Antibody design against a DUF960 protein from Turicibacter sanguinis

Our target was a DUF960 family protein from Turicibacter sanguinis. The site spanned strands, loops and a short helical stretch near the end of the chain, mixing hydrophobic side chains with many acidic ones.

Here is the target: MKRYLTSGVNEKVPIQIQLFCWNEYDKCNQNQESDYLHIFRIEAIQEVVGYKLNIIHEQEQPLYSCSHQINWNSLIDVDKIYIIKQDDYEIMLLAEEY

And here is the starting antibody Fv: VH: EVQLVESGGGLVQPGGSLRLSCAASGFTNYAGVMHWVRQAPGKGLEWVASINSLVGRTSYADSVKGRFTISADTSKNTAYLQMNSLRAEDTAVYYCARRARPSSSSDYFRLYWGQGTLVTVSS VL: DIQMTQSPSSLSASVGDRVTITCRASQSIFGDVAWYQQKPGKAPKLLIYSASNLDSGVPSRFSGSRSGTDFTLTISSLQPEDFATYYCQQFRLSRMTLTFGQGTKVEIK

Predicted starting complex, target first:
Amino acid sequence: MKRYLTSGVNEKVPIQIQLFCWNEYDKCNQNQESDYLHIFRIEAIQEVVGYKLNIIHEQEQPLYSCSHQINWNSLIDVDKIYIIKQDDYEIMLLAEEY
Amino acid sequence: EVQLVESGGGLVQPGGSLRLSCAASGFTNYAGVMHWVRQAPGKGLEWVASINSLVGRTSYADSVKGRFTISADTSKNTAYLQMNSLRAEDTAVYYCARRARPSSSSDYFRLYWGQGTLVTVSS
Amino acid sequence: DIQMTQSPSSLSASVGDRVTITCRASQSIFGDVAWYQQKPGKAPKLLIYSASNLDSGVPSRFSGSRSGTDFTLTISSLQPEDFATYYCQQFRLSRMTLTFGQGTKVEIK
């Protein structure tokens, strides 16, 4: 299965976040019935020192939602990413590109 | 400026066929989700069909499955609704609606609507 | 599929009244409900998207909120131009189905 990403993802989504989202997508596919469209919401949580990102992995059918926090120390200019599963490839894209 | 213009409505007998078009302007190479929504006289809004050209998927309301076919020609920014085996209860104004490309992720569910085209199925 | 149950089906109100319209979703996902206003012979006009965000140019007397699976459209002080039919609408991305509430006709008392 070939994996692609859009130029928007390449420009705006740090590689650590990309890899995190692919890993969560892979776990979902291994452990349960998986939709063709996966949603990752990214929220910044301000801390006393620095901040964390809350990444919420969701799919609509079957209904699934799971939140994860990771330590983060820079601004991120993206709040929603999709992973779309096709017959012969998978693609990560910004929600605004869909 | 984004505009959606429906065409192809008219008077048709029961059992007949009609093809609606929804031409979009002000979009460039956008293969987004397009919808057909209908409204019978004096009634509420009823979803009919959707196409997502990006992922090659279609979806239909149960009331039209097997009779209607949605399609799109992304090179022309046009969606179509082929309506076969028409019935009196298909009489409605048919709207097309298309998701706007958002300026931010918060605009994902905003739709532009056309003016509608009237389909009358009567003997 | 998600069903949207909208209430009331109609209401009568006076200019200046506070009007509340409710939609209930049959199951919970996100606050991705939109609210539309429709006047006779016109296409629906977007008022609220993502449960609570005003569309551009919509008066601030309109507001939307969510509590669990309940979604509310509020008009804080009804104006003459607000007499119309209102619809809630939900869209599922993966199934690509739109679901509309039955509509609420707001009439002048």
């Amino acid at each position: 299965m070939k994996r692609y990403l859009t130029s928007g993802v390449n420009e705006k989504v740090p590689i650590q976040i990309q890899l995190f989202c692919w890993n969560e997508y892979d776990k979902c596919n291994q452990n349960q019935e998986s939709d063709y469209l996966h949603i990752f919401r990214i929220e910044a949580i301000q801390e006393v020192v620095g901040y964390k990102l809350n990444i919420i992995h969701e799919q609509e059918q079957p209904l699934y939602s799971c939140s994860h926090q990771i330590n983060w120390n820079s601004l991120i200019d993206v709040d929603k990413i999709y992973i779309i599963k096709q017959d012969d490839y998978e693609i990560m894209l910004l929600a605004e590109e869909y | 400026e984004v505009q959606l213009v429906e065409s192809g409505g008219g008077l048709v007998q029961p059992g007949g066929s009609l093809r609606l078009s929804c031409a979009a302007s002000g979009f460039t190479n956008y293969a987004g989700v397009m919808h057909w929504v209908r409204q019978a006289p004096g009634k509420g809004l009823e979803w009919v069909a959707s196409i997502n050209s990006l992922v090659g998927r279609t979806s239909y309301a149960d009331s039209v499955k097997g009779r209607f076919t949605i399609s799109a020609d992304t090179s022309k920014n046009t969606a179509y609704l082929q309506m076969n085996s028409l019935r009196a209860e298909d009489t409605a104004v048919y709207y097309c609606a298309r998701r706007a490309r958002p300026s931010s992720s918060s605009d994902y569910f905003r739709l532009y609507w056309g003016q509608g085209t009237l389909v009358t199925v009567s003997s | 599929d998600i069903q949207m149950t909208q209430s009331p089906s109609s209401l009568s109100a006076s200019v200046g009244d506070r009007v509340t319209i409710t939609c209930r979703a049959s199951q919970s996902i996100f606050g991705d409900v939109a609210w539309y206003q429709q006047k006779p012979g016109k296409a629906p006009k977007l008022l609220i998207y993502s449960a609570s965000n005003l569309d551009s140019g919509v008066p601030s007397r309109f507001s939307g909120s969510r509590s669990g699976t309940d979604f509310t459209l509020t008009i804080s002080s009804l104006q003459p131009e607000d007499f119309a039919t209102y619809y809630c609408q939900q869209f599922r991305l993966s199934r690509m189905t739109l679901t509309f509430g039955q509509g609420t006709k707001v009439e002048i008392k």

I'll mark antibody residues VH or VL, numbered sequentially along each chain. Each round tested a change against the baseline, the best design up to that point. Every structure and binding outcome here was computed, and none was measured.

Round 1. We began with VH p.Tyr108Leu, in CDR-H3, where the tyrosine rested against target Lys80. The variant was predicted to associate far less readily than the baseline. No reliable pose emerged, so I can only suggest that leucine could not replace the broad ring lying along the lysine.

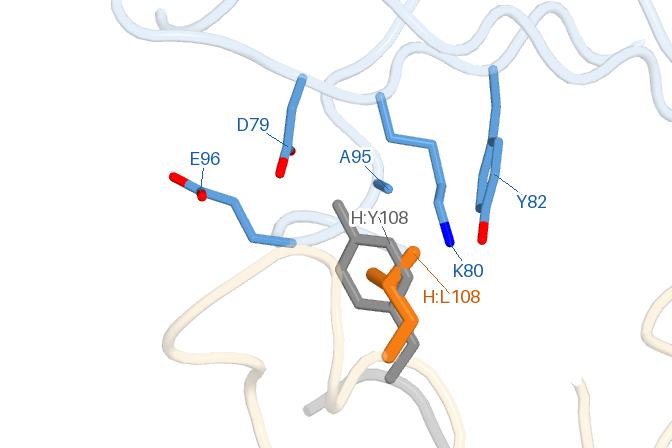
VH p.Tyr108Leu on the earlier pose, old side chain gray and new orange, with target Asp79, Lys80 and Tyr82 in blue. In every panel, a dashed line is a polar contact in that particular model; some don't hold up in repeat predictions, and the text doesn't count them.

Round 2. VH p.Val55Gln replaced a CDR-H2 valine that touched target Ile84 and Gln86. Think of it as a large downgrade to predicted binding. The complex could not be placed with confidence; a longer, polar side chain probably suited the hydrophobic Ile84 poorly.

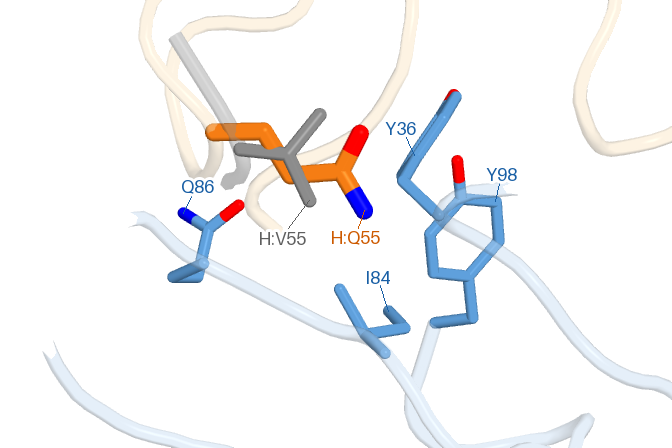
VH p.Val55Gln on the earlier pose, with target Ile84 and Gln86.

Round 3. VL p.Ser94His took us to CDR-L3. The serine hydrogen-bonded to target Asp35 and Glu60, lay against Tyr36, and made backbone hydrogen bonds to Tyr36 and Glu60. The computed binding verdict was strongly unfavorable. There was no trustworthy pose, and the ring may have been too bulky for this polar niche.

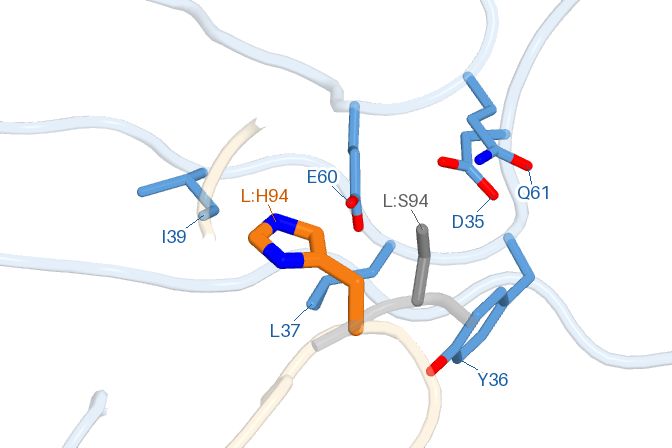
VL p.Ser94His with target Asp35, Tyr36 and Glu60.

Round 4. VL p.Ser94Gln swapped that same serine, beside target Asp35, Tyr36 and Glu60, for a flexible amide. This variant was expected to associate less readily than the baseline. Its pose was uncertain too. Both glutamine and histidine can hydrogen-bond, so size was the likelier problem.

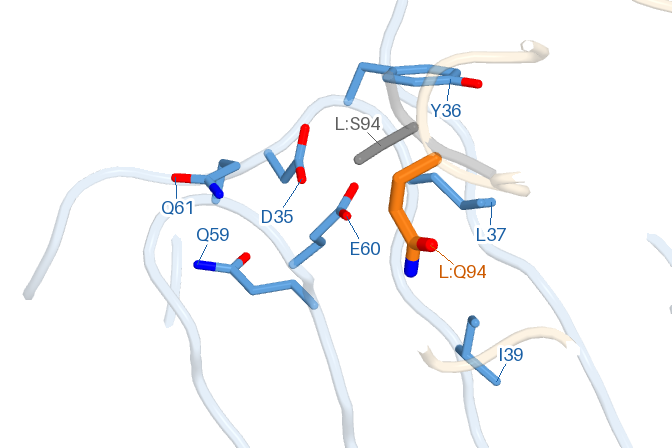
VL p.Ser94Gln with target Asp35, Tyr36 and Glu60.

Round 5. Next door, VL p.Leu93Trp enlarged a leucine nestled among target Leu37, Ile39, Tyr82 and Tyr98, its backbone hydrogen-bonded to Glu60. Consider this a downgrade to modelled binding. No dependable pose resulted; presumably tryptophan overfilled a hydrophobic patch that leucine fitted.

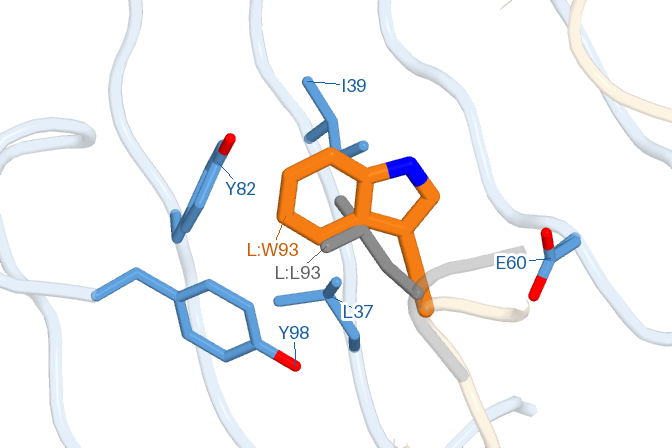
VL p.Leu93Trp with target Leu37, Ile39, Tyr82 and Tyr98.

Round 6. VL p.Phe30Leu, in CDR-L1, replaced a ring that leaned on target Glu58. The verdict on predicted binding was favorable, and this became the baseline. Leucine touched target Glu58, Gln59, Glu60 and Leu63, while VH Arg99 gained a hydrogen bond to the backbone of target Glu96. The smaller, branched side chain apparently settled more closely against the surface.

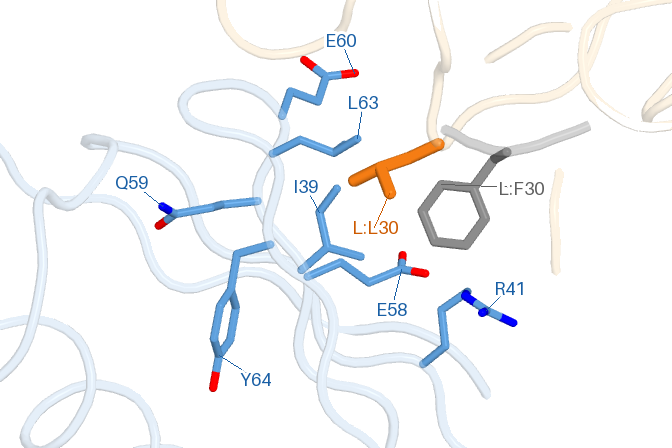
VL p.Phe30Leu with target Glu58, Gln59, Glu60 and Leu63.

Round 7. VH p.Arg99Tyr changed a CDR-H3 arginine that hydrogen-bonded to the target backbone at Ala95, Glu96 and Tyr98 and pressed against Glu96. The variant was predicted to associate far more readily, and it was carried forward. The tyrosine itself held no lasting target contact, and VH Pro102 left target Glu96. But VH Arg101 gained salt bridges to target Asp79 and Glu96, and VH Phe109 met target Ala95. I read that as an indirect gain from a rearranged loop.

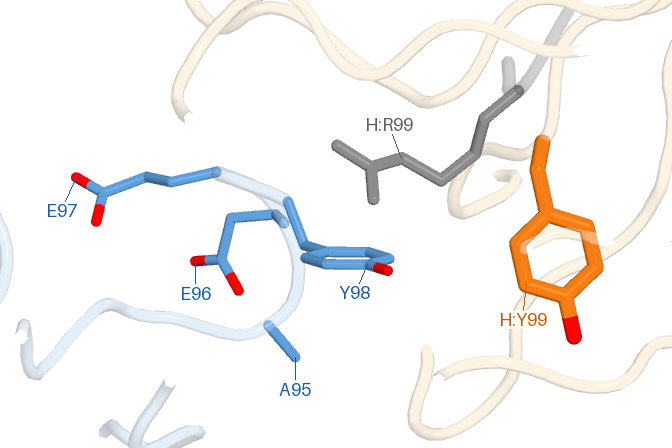
VH p.Arg99Tyr with target Ala95, Glu96, Glu97 and Tyr98.

Round 8. VH p.Asn52Val altered a CDR-H2 asparagine that lay against target Tyr98 and hydrogen-bonded to its backbone. Think of it as neutral for computed binding; the baseline stayed. Valine touched Tyr98 without the hydrogen bond, and VH Arg101 added packing against target Glu96. Perhaps the bond was dispensable, or the packing compensated.

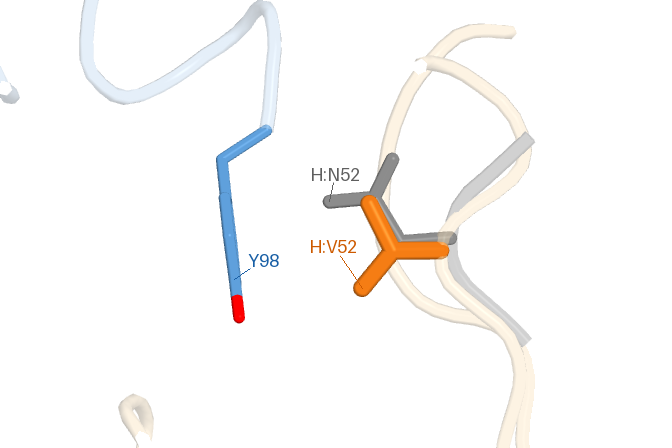
VH p.Asn52Val with target Tyr98.

Round 9. VH p.Gly32Ile added a side chain in CDR-H1, where glycine only grazed target Tyr98. Here the predicted binding verdict was strongly unfavorable. Isoleucine found no stable target contact. Hydrogen bonds appeared elsewhere, but target Glu96 lost its salt bridge with VH Arg101 and its packing with VH Phe109, and VL Arg92 no longer rested on target Glu60. The added bulk may have shifted the neighboring loops.

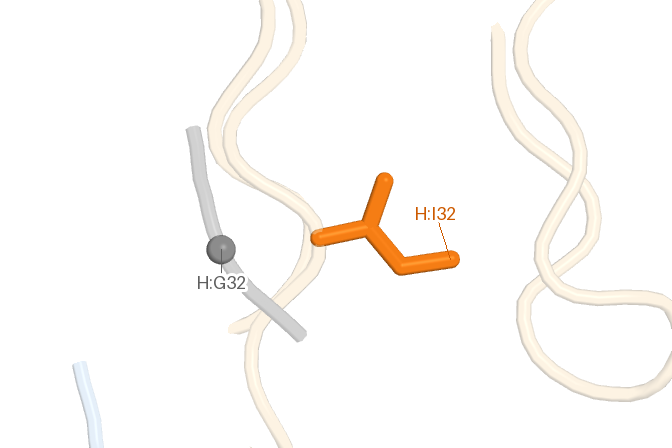
VH p.Gly32Ile, with the old binder laid onto the new pose and no target residue close enough to draw.

Round 10. VL p.Arg92Lys exchanged a CDR-L3 arginine that lay on target Glu60 and hydrogen-bonded to its backbone and to Gln61. The variant was expected to associate about as readily as the baseline, and was not kept. Lysine retained all but the backbone bond, which therefore seemed to matter little.

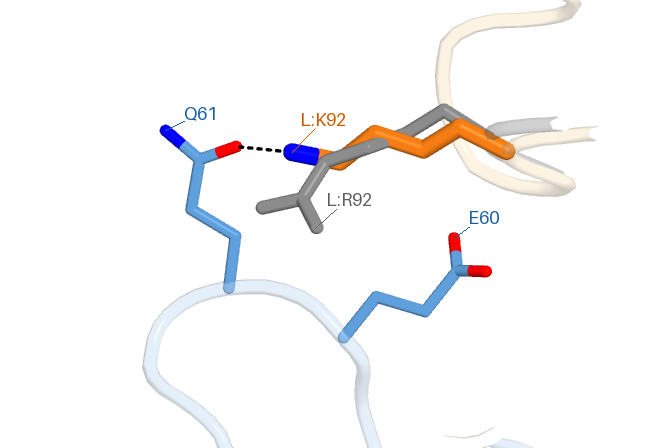
VL p.Arg92Lys with target Glu60 and Gln61.

Round 11. VL p.Ser28Arg lengthened a CDR-L1 residue that just brushed target Leu63. Call this neutral for modelled binding; it was not adopted. Although VL Gln27 gained a hydrogen bond to target Gln61, arginine still only brushed Leu63, probably too peripheral to contribute.

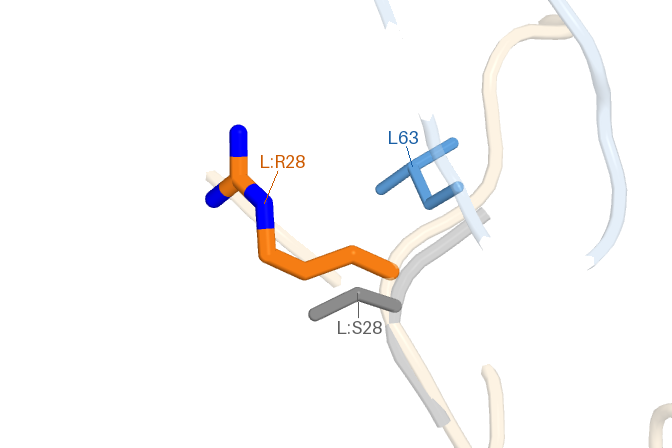
VL p.Ser28Arg with target Leu63.

Round 12. VH p.Val55Asn revisited the valine that touched target Ile84 and now made a backbone hydrogen bond to Gln86. The computed verdict on binding was strongly unfavorable. No convincing pose was found. Asparagine is near valine in size yet fared like glutamine, which pointed to polarity as the shared trouble.

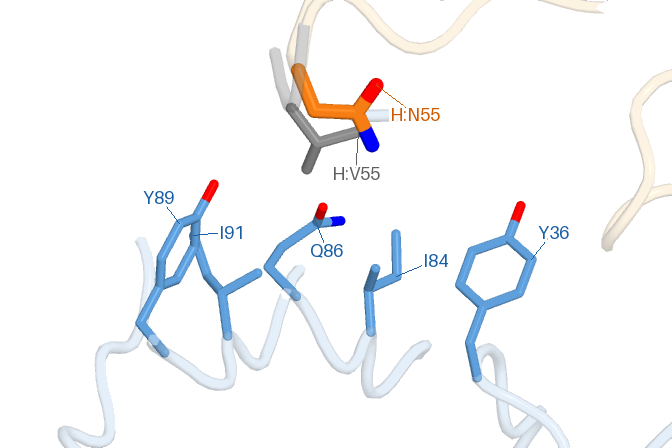
VH p.Val55Asn with target Ile84, Gln86 and Ile91.

Round 13. VH p.Asp107Lys reversed a charge in CDR-H3, where aspartate skimmed target Asp79. Think of this as an upgrade to predicted binding, and our new baseline. Lysine only skimmed target Asp79 and Lys80, so direct contacts did not explain the gain. Relief of repulsion between the aspartates was a plausible cause.

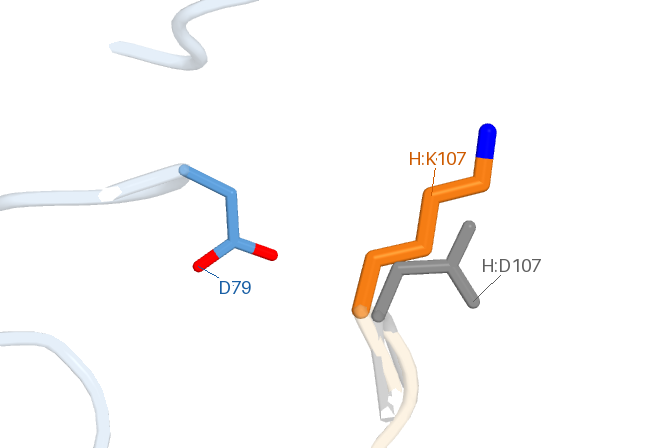
VH p.Asp107Lys with target Asp79.

Round 14. VL p.Arg95Leu replaced a CDR-L3 arginine that by now formed a salt bridge with target Asp35. The modelled binding verdict was neutral, leaving the baseline in place. Leucine gave up the bridge and scarcely reached target Glu60. Salt bridges open to water often contribute little, as this one may have.

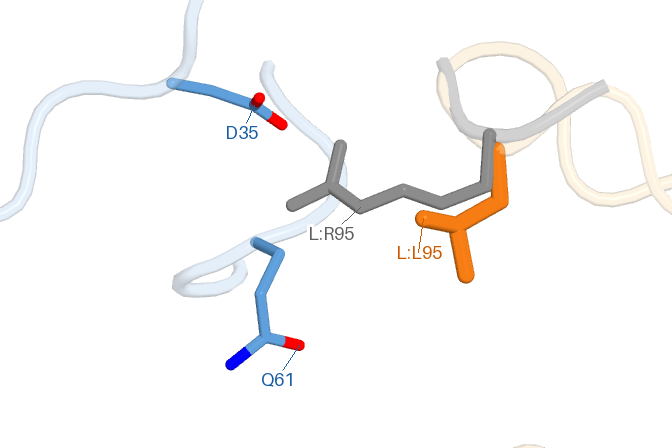
VL p.Arg95Leu with target Asp35 and Gln61.

Round 15. VL p.Phe91Leu trimmed a CDR-L3 residue in marginal contact with target Glu60. The variant was predicted to associate about as readily as the baseline, and was set aside. Leucine's contact stayed marginal. VL Ser94 gained contact with target Leu37 while VH Leu54 lost target Leu93, possibly an even trade.

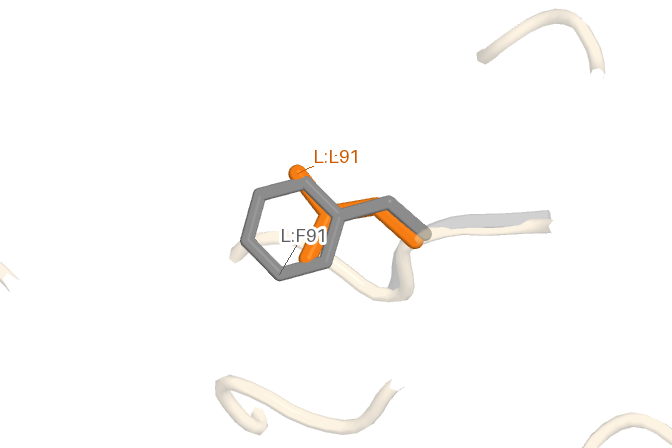
VL p.Phe91Leu, with no target residue close enough to draw.

Round 16. VL p.Phe91Val put a still smaller residue in place of that phenylalanine at the fringe of target Glu60. Regard it as neutral for expected binding; the baseline held. Valine also hardly touched Glu60, suggesting the ring mattered little to the target. Contacts elsewhere with target Ile39, Ile84 and Leu93 disappeared, and why that cost nothing evident was unclear.

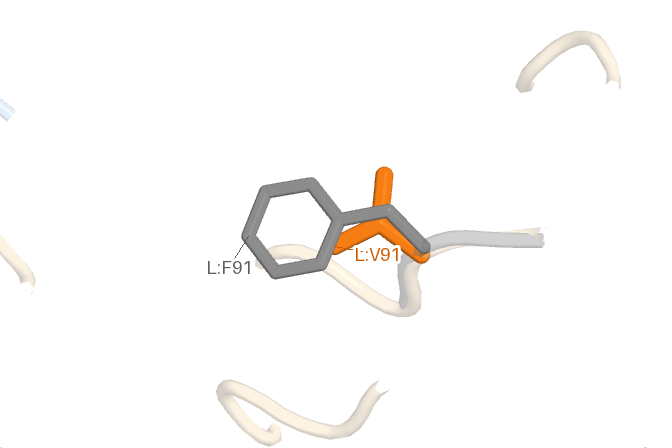
VL p.Phe91Val, with no target residue near enough to show.

Round 17. VH p.Lys107Arg replaced the lysine that lightly touched target Asp79 and Lys80. The predicted binding verdict was neutral, so lysine stayed. Arginine lay more fully against Asp79, which suggested that charge mattered more here than close contact.

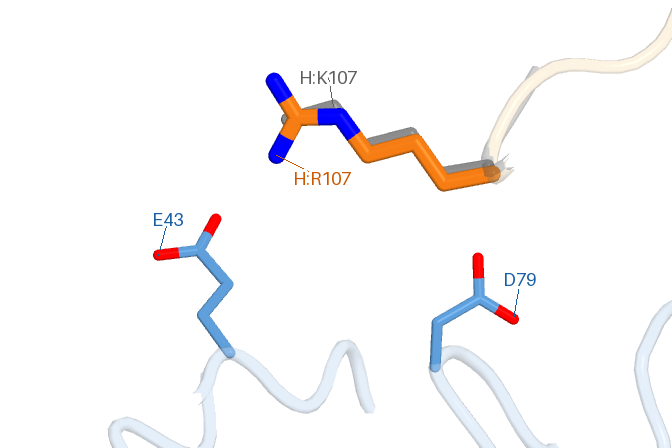
VH p.Lys107Arg with target Glu43 and Asp79.

The best design overall was VL p.Phe30Leu + VH p.Arg99Tyr + VH p.Asp107Lys. It was predicted to bind far better than the start, with a confidently modelled interface.

Here is its sequence: VH: EVQLVESGGGLVQPGGSLRLSCAASGFTNYAGVMHWVRQAPGKGLEWVASINSLVGRTSYADSVKGRFTISADTSKNTAYLQMNSLRAEDTAVYYCARYARPSSSSKYFRLYWGQGTLVTVSS VL: DIQMTQSPSSLSASVGDRVTITCRASQSILGDVAWYQQKPGKAPKLLIYSASNLDSGVPSRFSGSRSGTDFTLTISSLQPEDFATYYCQQFRLSRMTLTFGQGTKVEIK

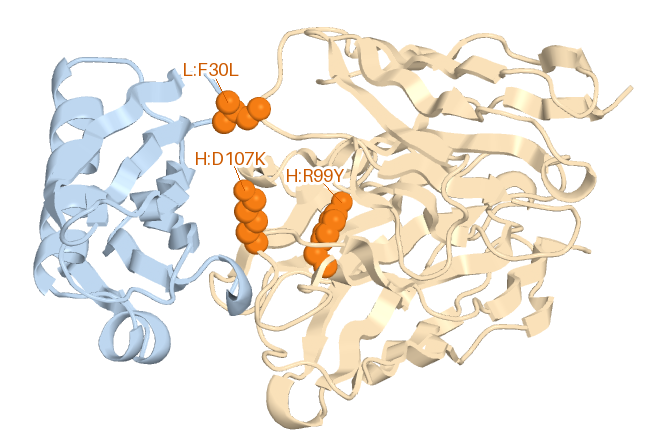
The whole final complex, target pale blue and antibody pale orange, with the changed side chains as orange spheres.

So what did this target want? On the light chain, the predictions favored leucine at VL 93 for target Leu37, Ile39, Tyr82 and Tyr98, a small serine at VL 94 to hydrogen-bond with target Glu60, and leucine over phenylalanine at VL 30.

On the heavy chain, they favored a compact hydrophobic residue at VH 55 against target Ile84, glycine at VH 32 and tyrosine at VH 108. Tyrosine at VH 99 apparently let VH Arg101 and Phe109 engage the target around Asp79, Ala95 and Glu96, and either lysine or arginine suited VH 107. VH 52 and VL 28, 91, 92 and 95 tolerated the changes tried.

Above all, the predictions favored avoiding extra bulk at VL 93, VL 94 and VH 32, polar amides at VH 55, and a negative charge at VH 107, beside the target's own Asp79.